# Side-chain changes at a nanobody interface with chicken CD28

The starting design was a nanobody of 114 residues, modelled with CDR1 and CDR2 lying against the Ig-like V-type domain of the chicken T-cell surface glycoprotein CD28 homolog. All structures and binding effects described here were computed, and none was tested experimentally.

Target sequence: LLIVANRTATLVCNYTYNGTGKEFRASLHKGTDSAVEVCFISWNMTKINSNSNKEFNCRGIHDKDKVIFNLWNMSASQTDIYFCKIEAMYPPPYVYNEKSNGTVIHVRET

Starting nanobody: QVQLVESGGGLVQAGGSLRLSCAASGSISNFKRMGWYRQAPGKQRELVAAITSFGNIDYADSVKGRFTLSRDNAKNTVYLQMNSLKPEDTAVYYCNVELYKDYWGQGTQVTVSS

This is the structural model for those sequences.
């Protein structure tokens, strides 16, 4: 779906939330089993926290009803399918948990 | 690789107190939630208390007002202060760190005598 020639990729994760959640987490996952978390962004009304796996250059940005994951300095070994996941983290119940259909990122050799 | 080591369990009379500790080795900087679950014989494992990365704490209704979850400033250790203990609090208490997958400690026995 996405061919990367300049070692950068942008994934946009749209979501619809209509509930009473106060704390949220969006994460980007790699692989068909989604076993590798690439990076995340967490937010509430006033604070944002974002970090990435040591092996990835990735940053999440939250903008209203979407999360944008930017990846840079990618290697060809990071060619894979990527999934976005969005969760309501607090307060209970923890029932809002949406996962994207997946996006294949192909990182070209240089 | 994350390893969790619980301590602080034991035998205590009803109305007494115990403090459980869970120390994590390895990186947990990306944790979603961390805290304590318990499992009594013949029952399902249940949440006792958990803290999110922004510091929000969720307590089971059965322990609210009696148990207090806290986290070390270094953020690699969580504590469960258990006051006003009842016989029904008797269980194996498990430390949990939720990352991209769940990590569990070996469990520590808490026994509350009547």
């Amino acid at each position: 779906l996405l061919i990367v020639a300049n070692r950068t990729a942008t994934l946009v994760c749209n979501y619809t939330y209509n509930g009473t959640g106060k704390e949220f987490r969006a994460s980007l996952h790699k692989g068909t089993d989604s076993a590798v978390e690439v990076c995340f962004i967490s937010w509430n009304m006033t604070k944002i926290n974002s970090n990435s796996n040591k092996e990835f250059n990735c940053r999440g940005i939250h903008d209203k009803d979407k999360v944008i994951f930017n990846l840079w300095n990618m290697s060809a070994s990071q060619t894979d399918i990527y999934f976005c996941k969005i969760e309501a983290m607090y307060p209970p119940p923890y029932v809002y948990n949406e996962k994207s259909n997946g996006t294949v990122i192909h990182v070209r050799e240089t | 690789q994350v390893q969790l080591v619980e301590s602080g369990g034991g035998l205590v009379q009803a109305g007494g107190s115990l403090r459980l500790s869970c120390a994590a080795s390895g990186s947990i900087s990306n944790f979603k939630r961390m805290g304590w679950y318990r499992q009594a014989p013949g029952k399902q494992r249940e949440l006792v208390a958990a803290i999110t990365s922004f510091g929000n704490i969720d307590y089971a209704d059965s322990v609210k007002g009696r148990f207090t979850l806290s986290r070390d400033n270094a953020k690699n250790t969580v504590y469960l202060q258990m006051n006003s203990l009842k016989p029904e609090d008797t269980a194996v208490y498990y430390c949990n760190v939720e990352l991209y997958k769940d990590y569990w400690g070996q469990g520590t026995q808490v026994t509350v005598s009547s």

Residues are numbered sequentially along each chain, not by an antibody scheme. In CDR1, Asn30 hydrogen-bonded to target Arg25 and Asn51, Lys32 formed a salt bridge with target Glu87, and Arg33 lay against target Met89 and Tyr94. In CDR2, Thr52 and Asn56 hydrogen-bonded to target Glu23, Phe54 rested near target Trp43, and Asp58 reached target Pro92 and Tyr94. Each round mutated the parent, the best design up to that point.

## 1. N30L+R33D+F54M

In the N30L+R33D+F54M variant, the predicted interaction was greatly weakened. No reliable pose emerged. Leucine could not reproduce Asn30's side-chain hydrogen bonding, aspartate reversed Arg33's charge, and methionine replaced the ring beside target Trp43. Any of these could have contributed.

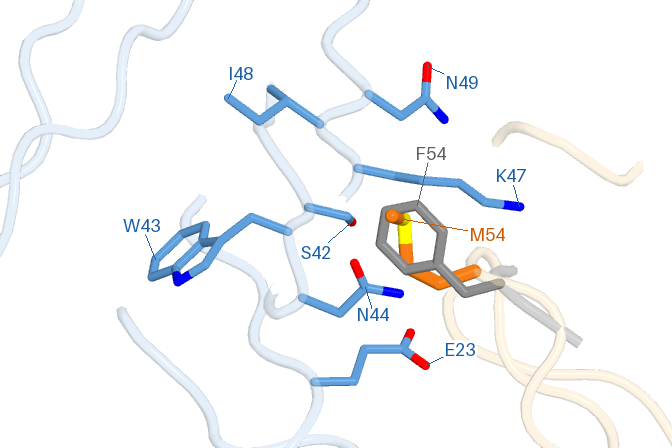
F54M beside target Glu23, Trp43 and Ile48, with the old side chain gray, the new one orange and target residues blue. Here and below, any dashes link polar atoms that lie close in one sampled model; the text counts only contacts that most of the models share.

## 2. D58Y+E98D

The binder bearing D58Y+E98D was predicted to perform like the parent. Tyr58 still touched target Pro92 but lacked the hydrogen bond to Tyr94, which binder Leu47 now contacted. In CDR3, the shorter Asp98 no longer approached the like-charged target Glu87, while binder Asn30 lost its bond to target Asn51. Gains and losses may have cancelled, and the parent was retained.

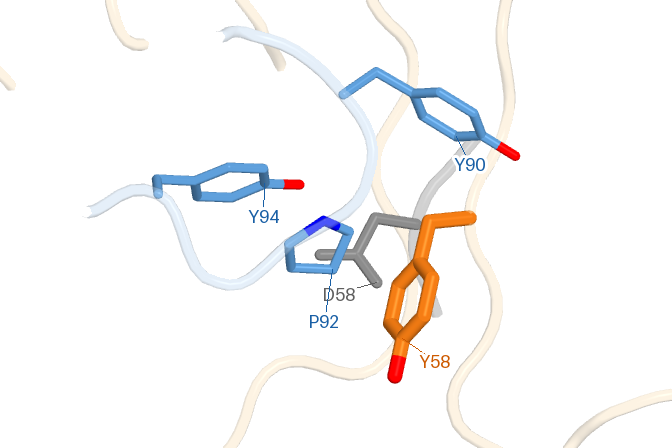
D58Y with target Tyr90, Pro92 and Tyr94.

## 3. S53I+D58Y

With S53I+D58Y, the nanobody was expected to bind about as strongly as before. Ile53 in CDR2, like the serine, only grazed the target. Tyr58 again kept target Pro92 without bonding to Tyr94, and binder Thr52 gained contact with target Tyr90. Neither mutation was carried forward.

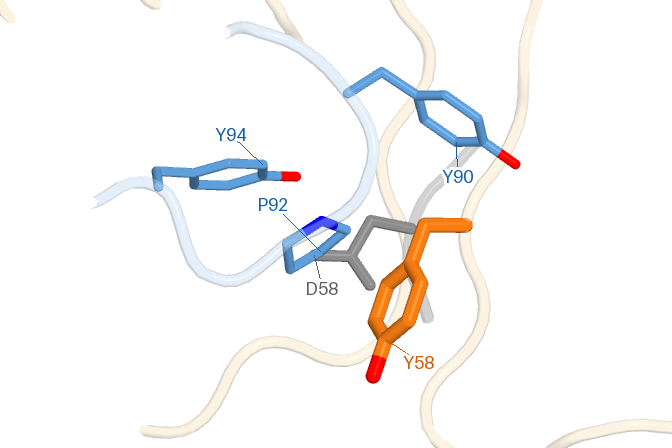
D58Y beside target Pro92, with Tyr90 and Tyr94.

## 4. T52N+Y100E

In the T52N+Y100E variant, predicted binding fell sharply. Asn52 preserved the hydrogen bond to target Glu23 but not threonine's packing, and binder Arg33 and Phe54 lost contact with target Met89 and Ile48, respectively. Glu100 in CDR3 made no lasting contact and may have been repelled by target Glu37, which the tyrosine had brushed.

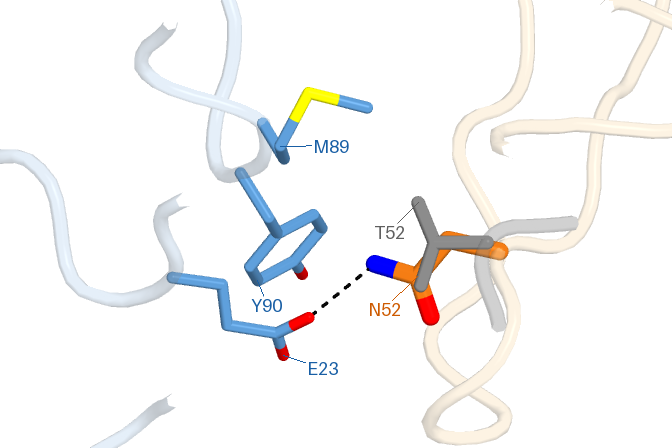
T52N with target Glu23, Met89 and Tyr90.

## 5. T52Y+N56V

The binder bearing T52Y+N56V was predicted to fall far short of the parent. It could not be placed with confidence. Both original residues had hydrogen-bonded to target Glu23; valine has no polar side-chain group, and tyrosine was plausibly too large to substitute for threonine.

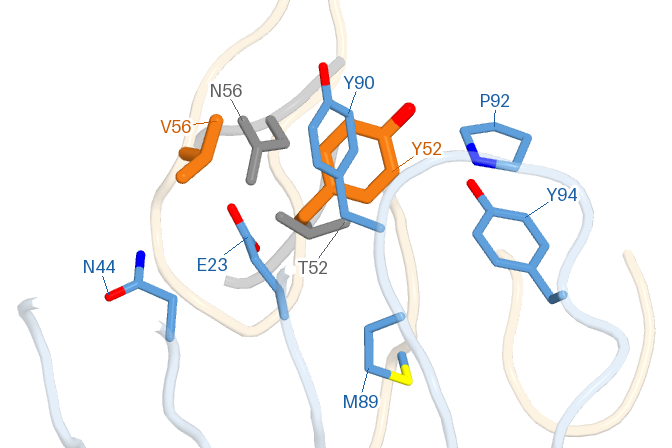
T52Y+N56V with target Glu23, Met89, Tyr90 and their neighbours.

## 6. S29T+K32L

With S29T+K32L, the nanobody was expected to bind far less strongly. Its pose was uncertain. Ser29 in CDR1 had only skimmed target Asn51, whereas Lys32 had paired with target Glu87 and lain against Arg25 and Met89. Loss of that salt bridge was the likelier cause, although it was not tested alone.

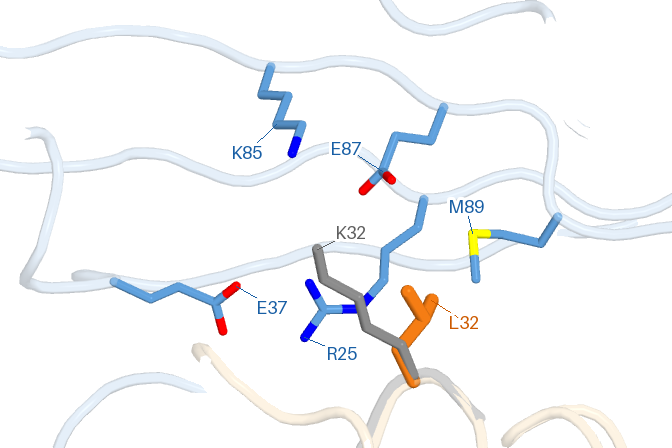
K32L, laid onto the parent's pose, with target Arg25, Glu87 and Met89.

## 7. N30D+T52L+F54Y

In the N30D+T52L+F54Y variant, the modelled interaction was much weaker. Again no dependable pose was found. Leu52 removed a hydroxyl that had bonded to target Glu23, Asp30 added a charge to CDR1, and Tyr54 enlarged a ring already in close contact with the target. Their effects could not be separated.

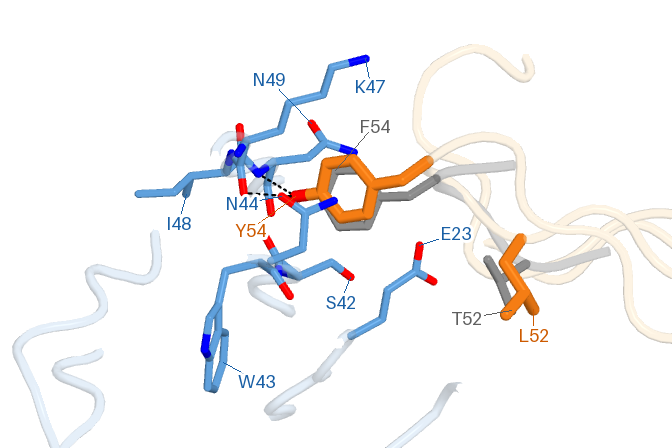
F54Y+T52L with target Glu23, Ser42, Trp43 and their neighbours.

## 8. S29A+N56D+Y100I

The binder bearing S29A+N56D+Y100I roughly matched the parent in predicted binding. Ala29 gave up a marginal contact. Asp56 stayed against target Tyr90 but traded its hydrogen bond to Glu23 for a like-charge approach. Ile100 settled against target His29, Ala35 and Glu37, perhaps compensating. The parent remained unchanged.

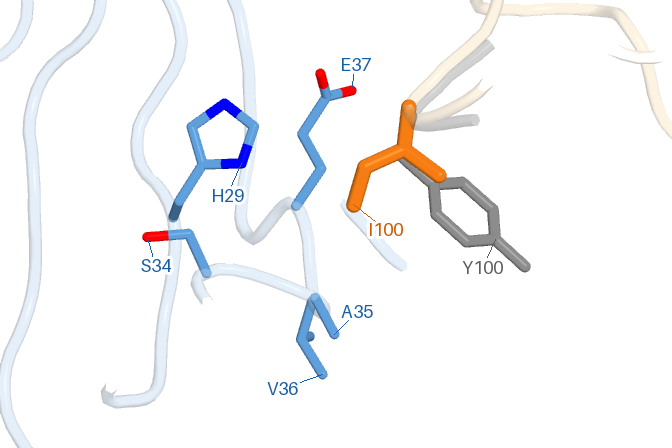
Y100I with target His29, Ala35 and Glu37.

## 9. N30R+F54L+N56S

With N30R+F54L+N56S, the nanobody was expected to bind more strongly. Arg30 exchanged the asparagine's contacts for a hydrogen bond to the backbone of target Ser52. Leu54 kept target Glu23, Ser42 and Trp43 and reached Asn44, so an aromatic ring appeared dispensable. Ser56 retained the bond to target Glu23 and contact with Tyr90, while binder Ser53 gained a bond to target Ser42. All three mutations entered the new parent, with none individually credited.

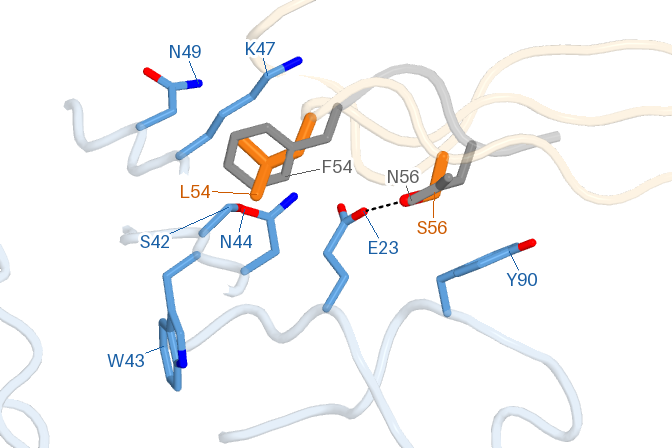
F54L+N56S with target Glu23, Trp43, Asn44 and Tyr90.

## 10. R33N+T52R

In the R33N+T52R variant, the predicted interaction was severely weakened. Asn33 scarcely reached target Met89. Arg52 took over the bond to the Met89 backbone and contacted target Tyr94, but lacked threonine's hydrogen bond to Glu23. Supplying arginine from another loop apparently could not replace the original arrangement.

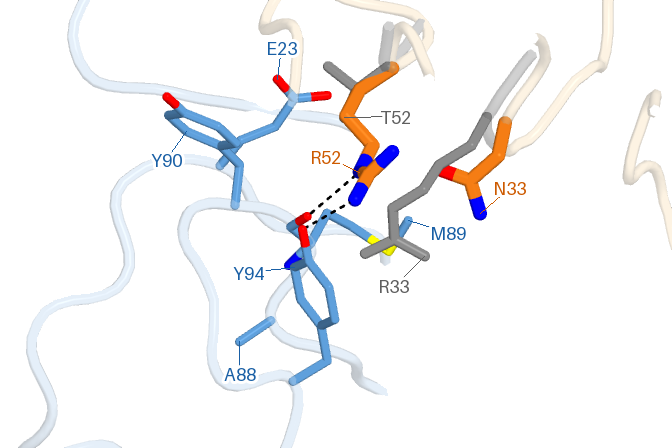
T52R+R33N with target Glu23, Met89 and Tyr94.

## 11. R30Y+R33M+Y100H

The binder bearing R30Y+R33M+Y100H was predicted to underperform the parent. Tyr30 kept the bond to the backbone of target Ser52 and added packing against Phe40. Met33 still touched target Met89 but lost the backbone hydrogen bond and Tyr94, and His100 withdrew from target Glu37. These losses probably outweighed the added packing.

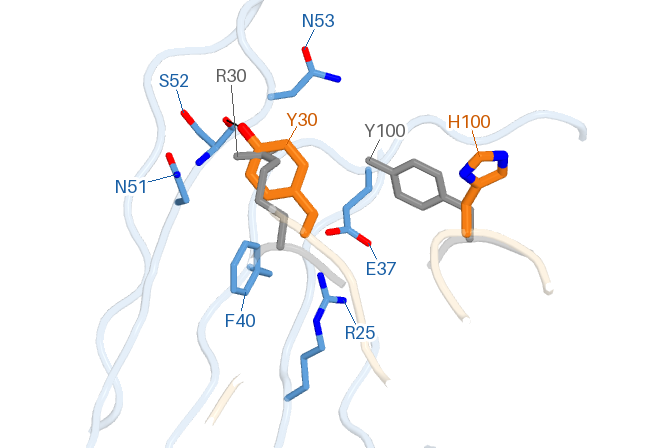
R30Y+Y100H with target Glu37, Phe40 and Ser52.

## 12. S53I+E98D

With S53I+E98D, the nanobody was expected to bind more tightly. Ile53 exchanged a hydrogen bond to target Ser42 for packing against Phe40 and Asn49, a setting suited to a nonpolar side chain. Binder Arg30 gained packing on target Ser52 and Asn53, and the backbone of binder Phe31 bonded to target Arg25. Neither residue at position 98 made steady contact. Both mutations were carried forward; each had appeared in a neutral pair earlier, suggesting that context mattered.

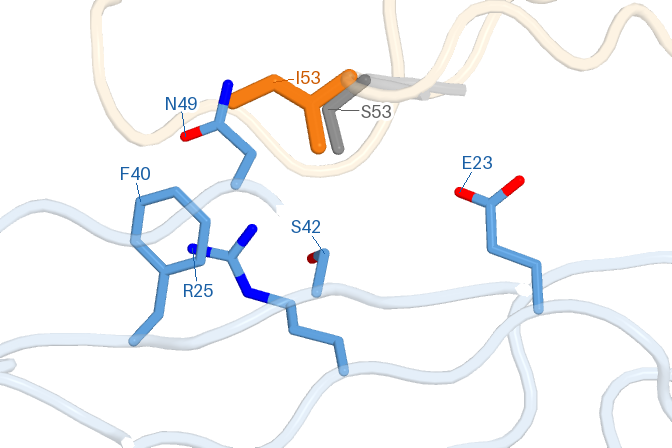
S53I with target Phe40, Ser42 and Asn49.

## 13. R33P+L54Y

In the R33P+L54Y variant, modelled binding was greatly reduced. Pro33 touched target Met89 but could not donate a hydrogen bond to its backbone. Tyr54 formed new bonds to target Ser42, Trp43 and Asn49, yet the pose shifted, and binder Arg30 lost the parent's contacts with target Arg25, Glu37 and Phe40. Local gains thus accompanied disruption in CDR1.

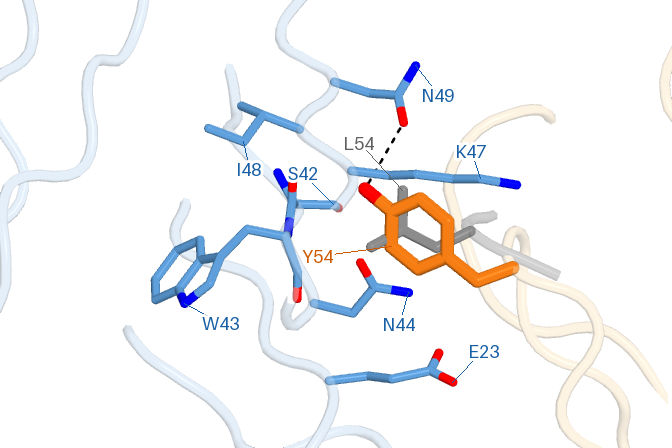
L54Y with target Ser42, Trp43 and Asn49.

## 14. R33P+S56G

The binder bearing R33P+S56G fell far below the parent in predicted binding. Pro33 again lost the bond to target Met89 and contact with Tyr94, while Gly56 had no hydroxyl to offer target Glu23. The pose moved and binder Arg30 lost the same contacts, although Lys32 gained a salt bridge to target Glu37. The recurring shift implicated the shared proline.

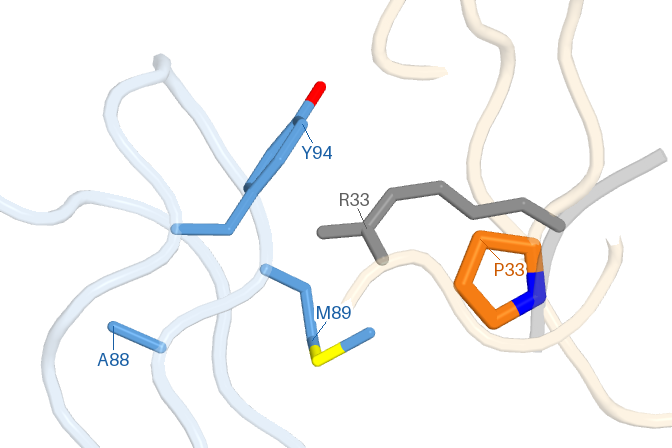
R33P with target Ala88, Met89 and Tyr94.

## 15. R30D+T52N

With R30D+T52N, the nanobody was expected to bind much more weakly. Asp30 contacted target Phe40 and Asn51 but forfeited the salt bridge to Glu37 and the backbone bond to Arg25. As in round 4, Asn52 bonded to target Glu23 without packing on it, and binder Arg33 lost its packing on target Met89. Threonine's compact, branched shape may therefore have supported the neighbouring contacts.

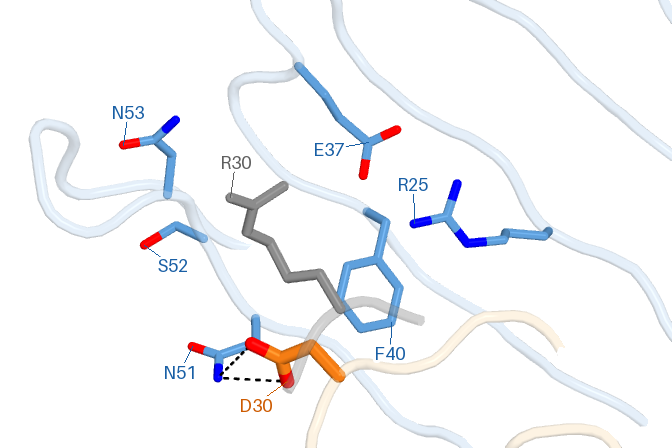
R30D with target Arg25, Glu37, Phe40 and Asn51.

## 16. D58Y+K101R

In the D58Y+K101R variant, the predicted interaction was strengthened. Tyr58 gave up the hydrogen bond to target Tyr94 but packed against Tyr90 as well as Pro92, and binder framework residue Leu47 met target Pro92 and Tyr94. This nonpolar cluster may have outweighed contacts lost by binder Arg30, Phe31 and Ile53. Neither lysine nor arginine at CDR3 position 101 steadily touched the target, so the contacts left its contribution unexplained. Both mutations were kept.

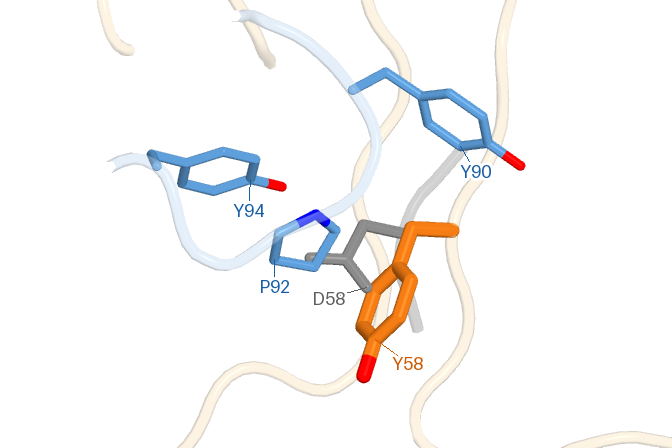
D58Y against target Tyr90 and Pro92, with Tyr94.

## The final design and what the predictions favor

The round 16 variant was the best overall, with a confidently modelled interface and far better predicted binding than the start. It carried N30R+S53I+F54L+N56S+D58Y+E98D+K101R.

Final nanobody: QVQLVESGGGLVQAGGSLRLSCAASGSISRFKRMGWYRQAPGKQRELVAAITILGSIYYADSVKGRFTLSRDNAKNTVYLQMNSLKPEDTAVYYCNVDLYRDYWGQGTQVTVSS

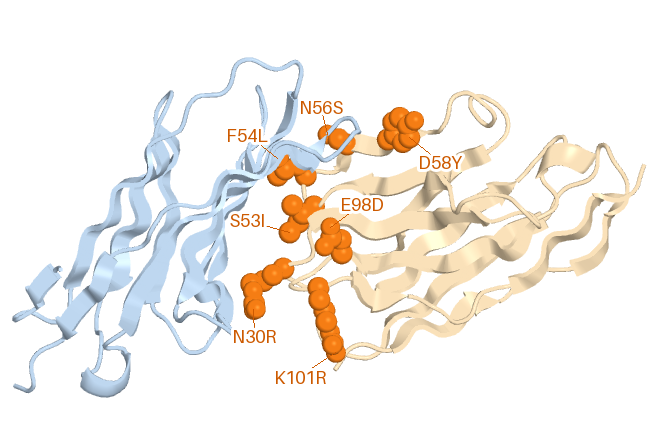
The final complex, with the target pale blue, the binder pale orange and side chains differing from the start as orange spheres.

The predictions favored positive side chains in CDR1: Arg30 for target Glu37, Lys32 for target Glu87, and Arg33 for target Met89 and Tyr94. In CDR2 they favored the small hydroxyl residues Thr52 and Ser56 at target Glu23, with aliphatic Ile53 against target Phe40 and Leu54 near target Trp43. Binder Tyr58 and Leu47 supplied nonpolar cover for target Tyr90, Pro92 and Tyr94, while CDR3 made little direct contact.

Because mutations always came in groups, these preferences remained inferences. The changes to avoid were those found only in variants with weaker predicted binding, chiefly any replacement of Arg33 or Thr52, leucine at 32, aspartate at 30 and tyrosine at 54.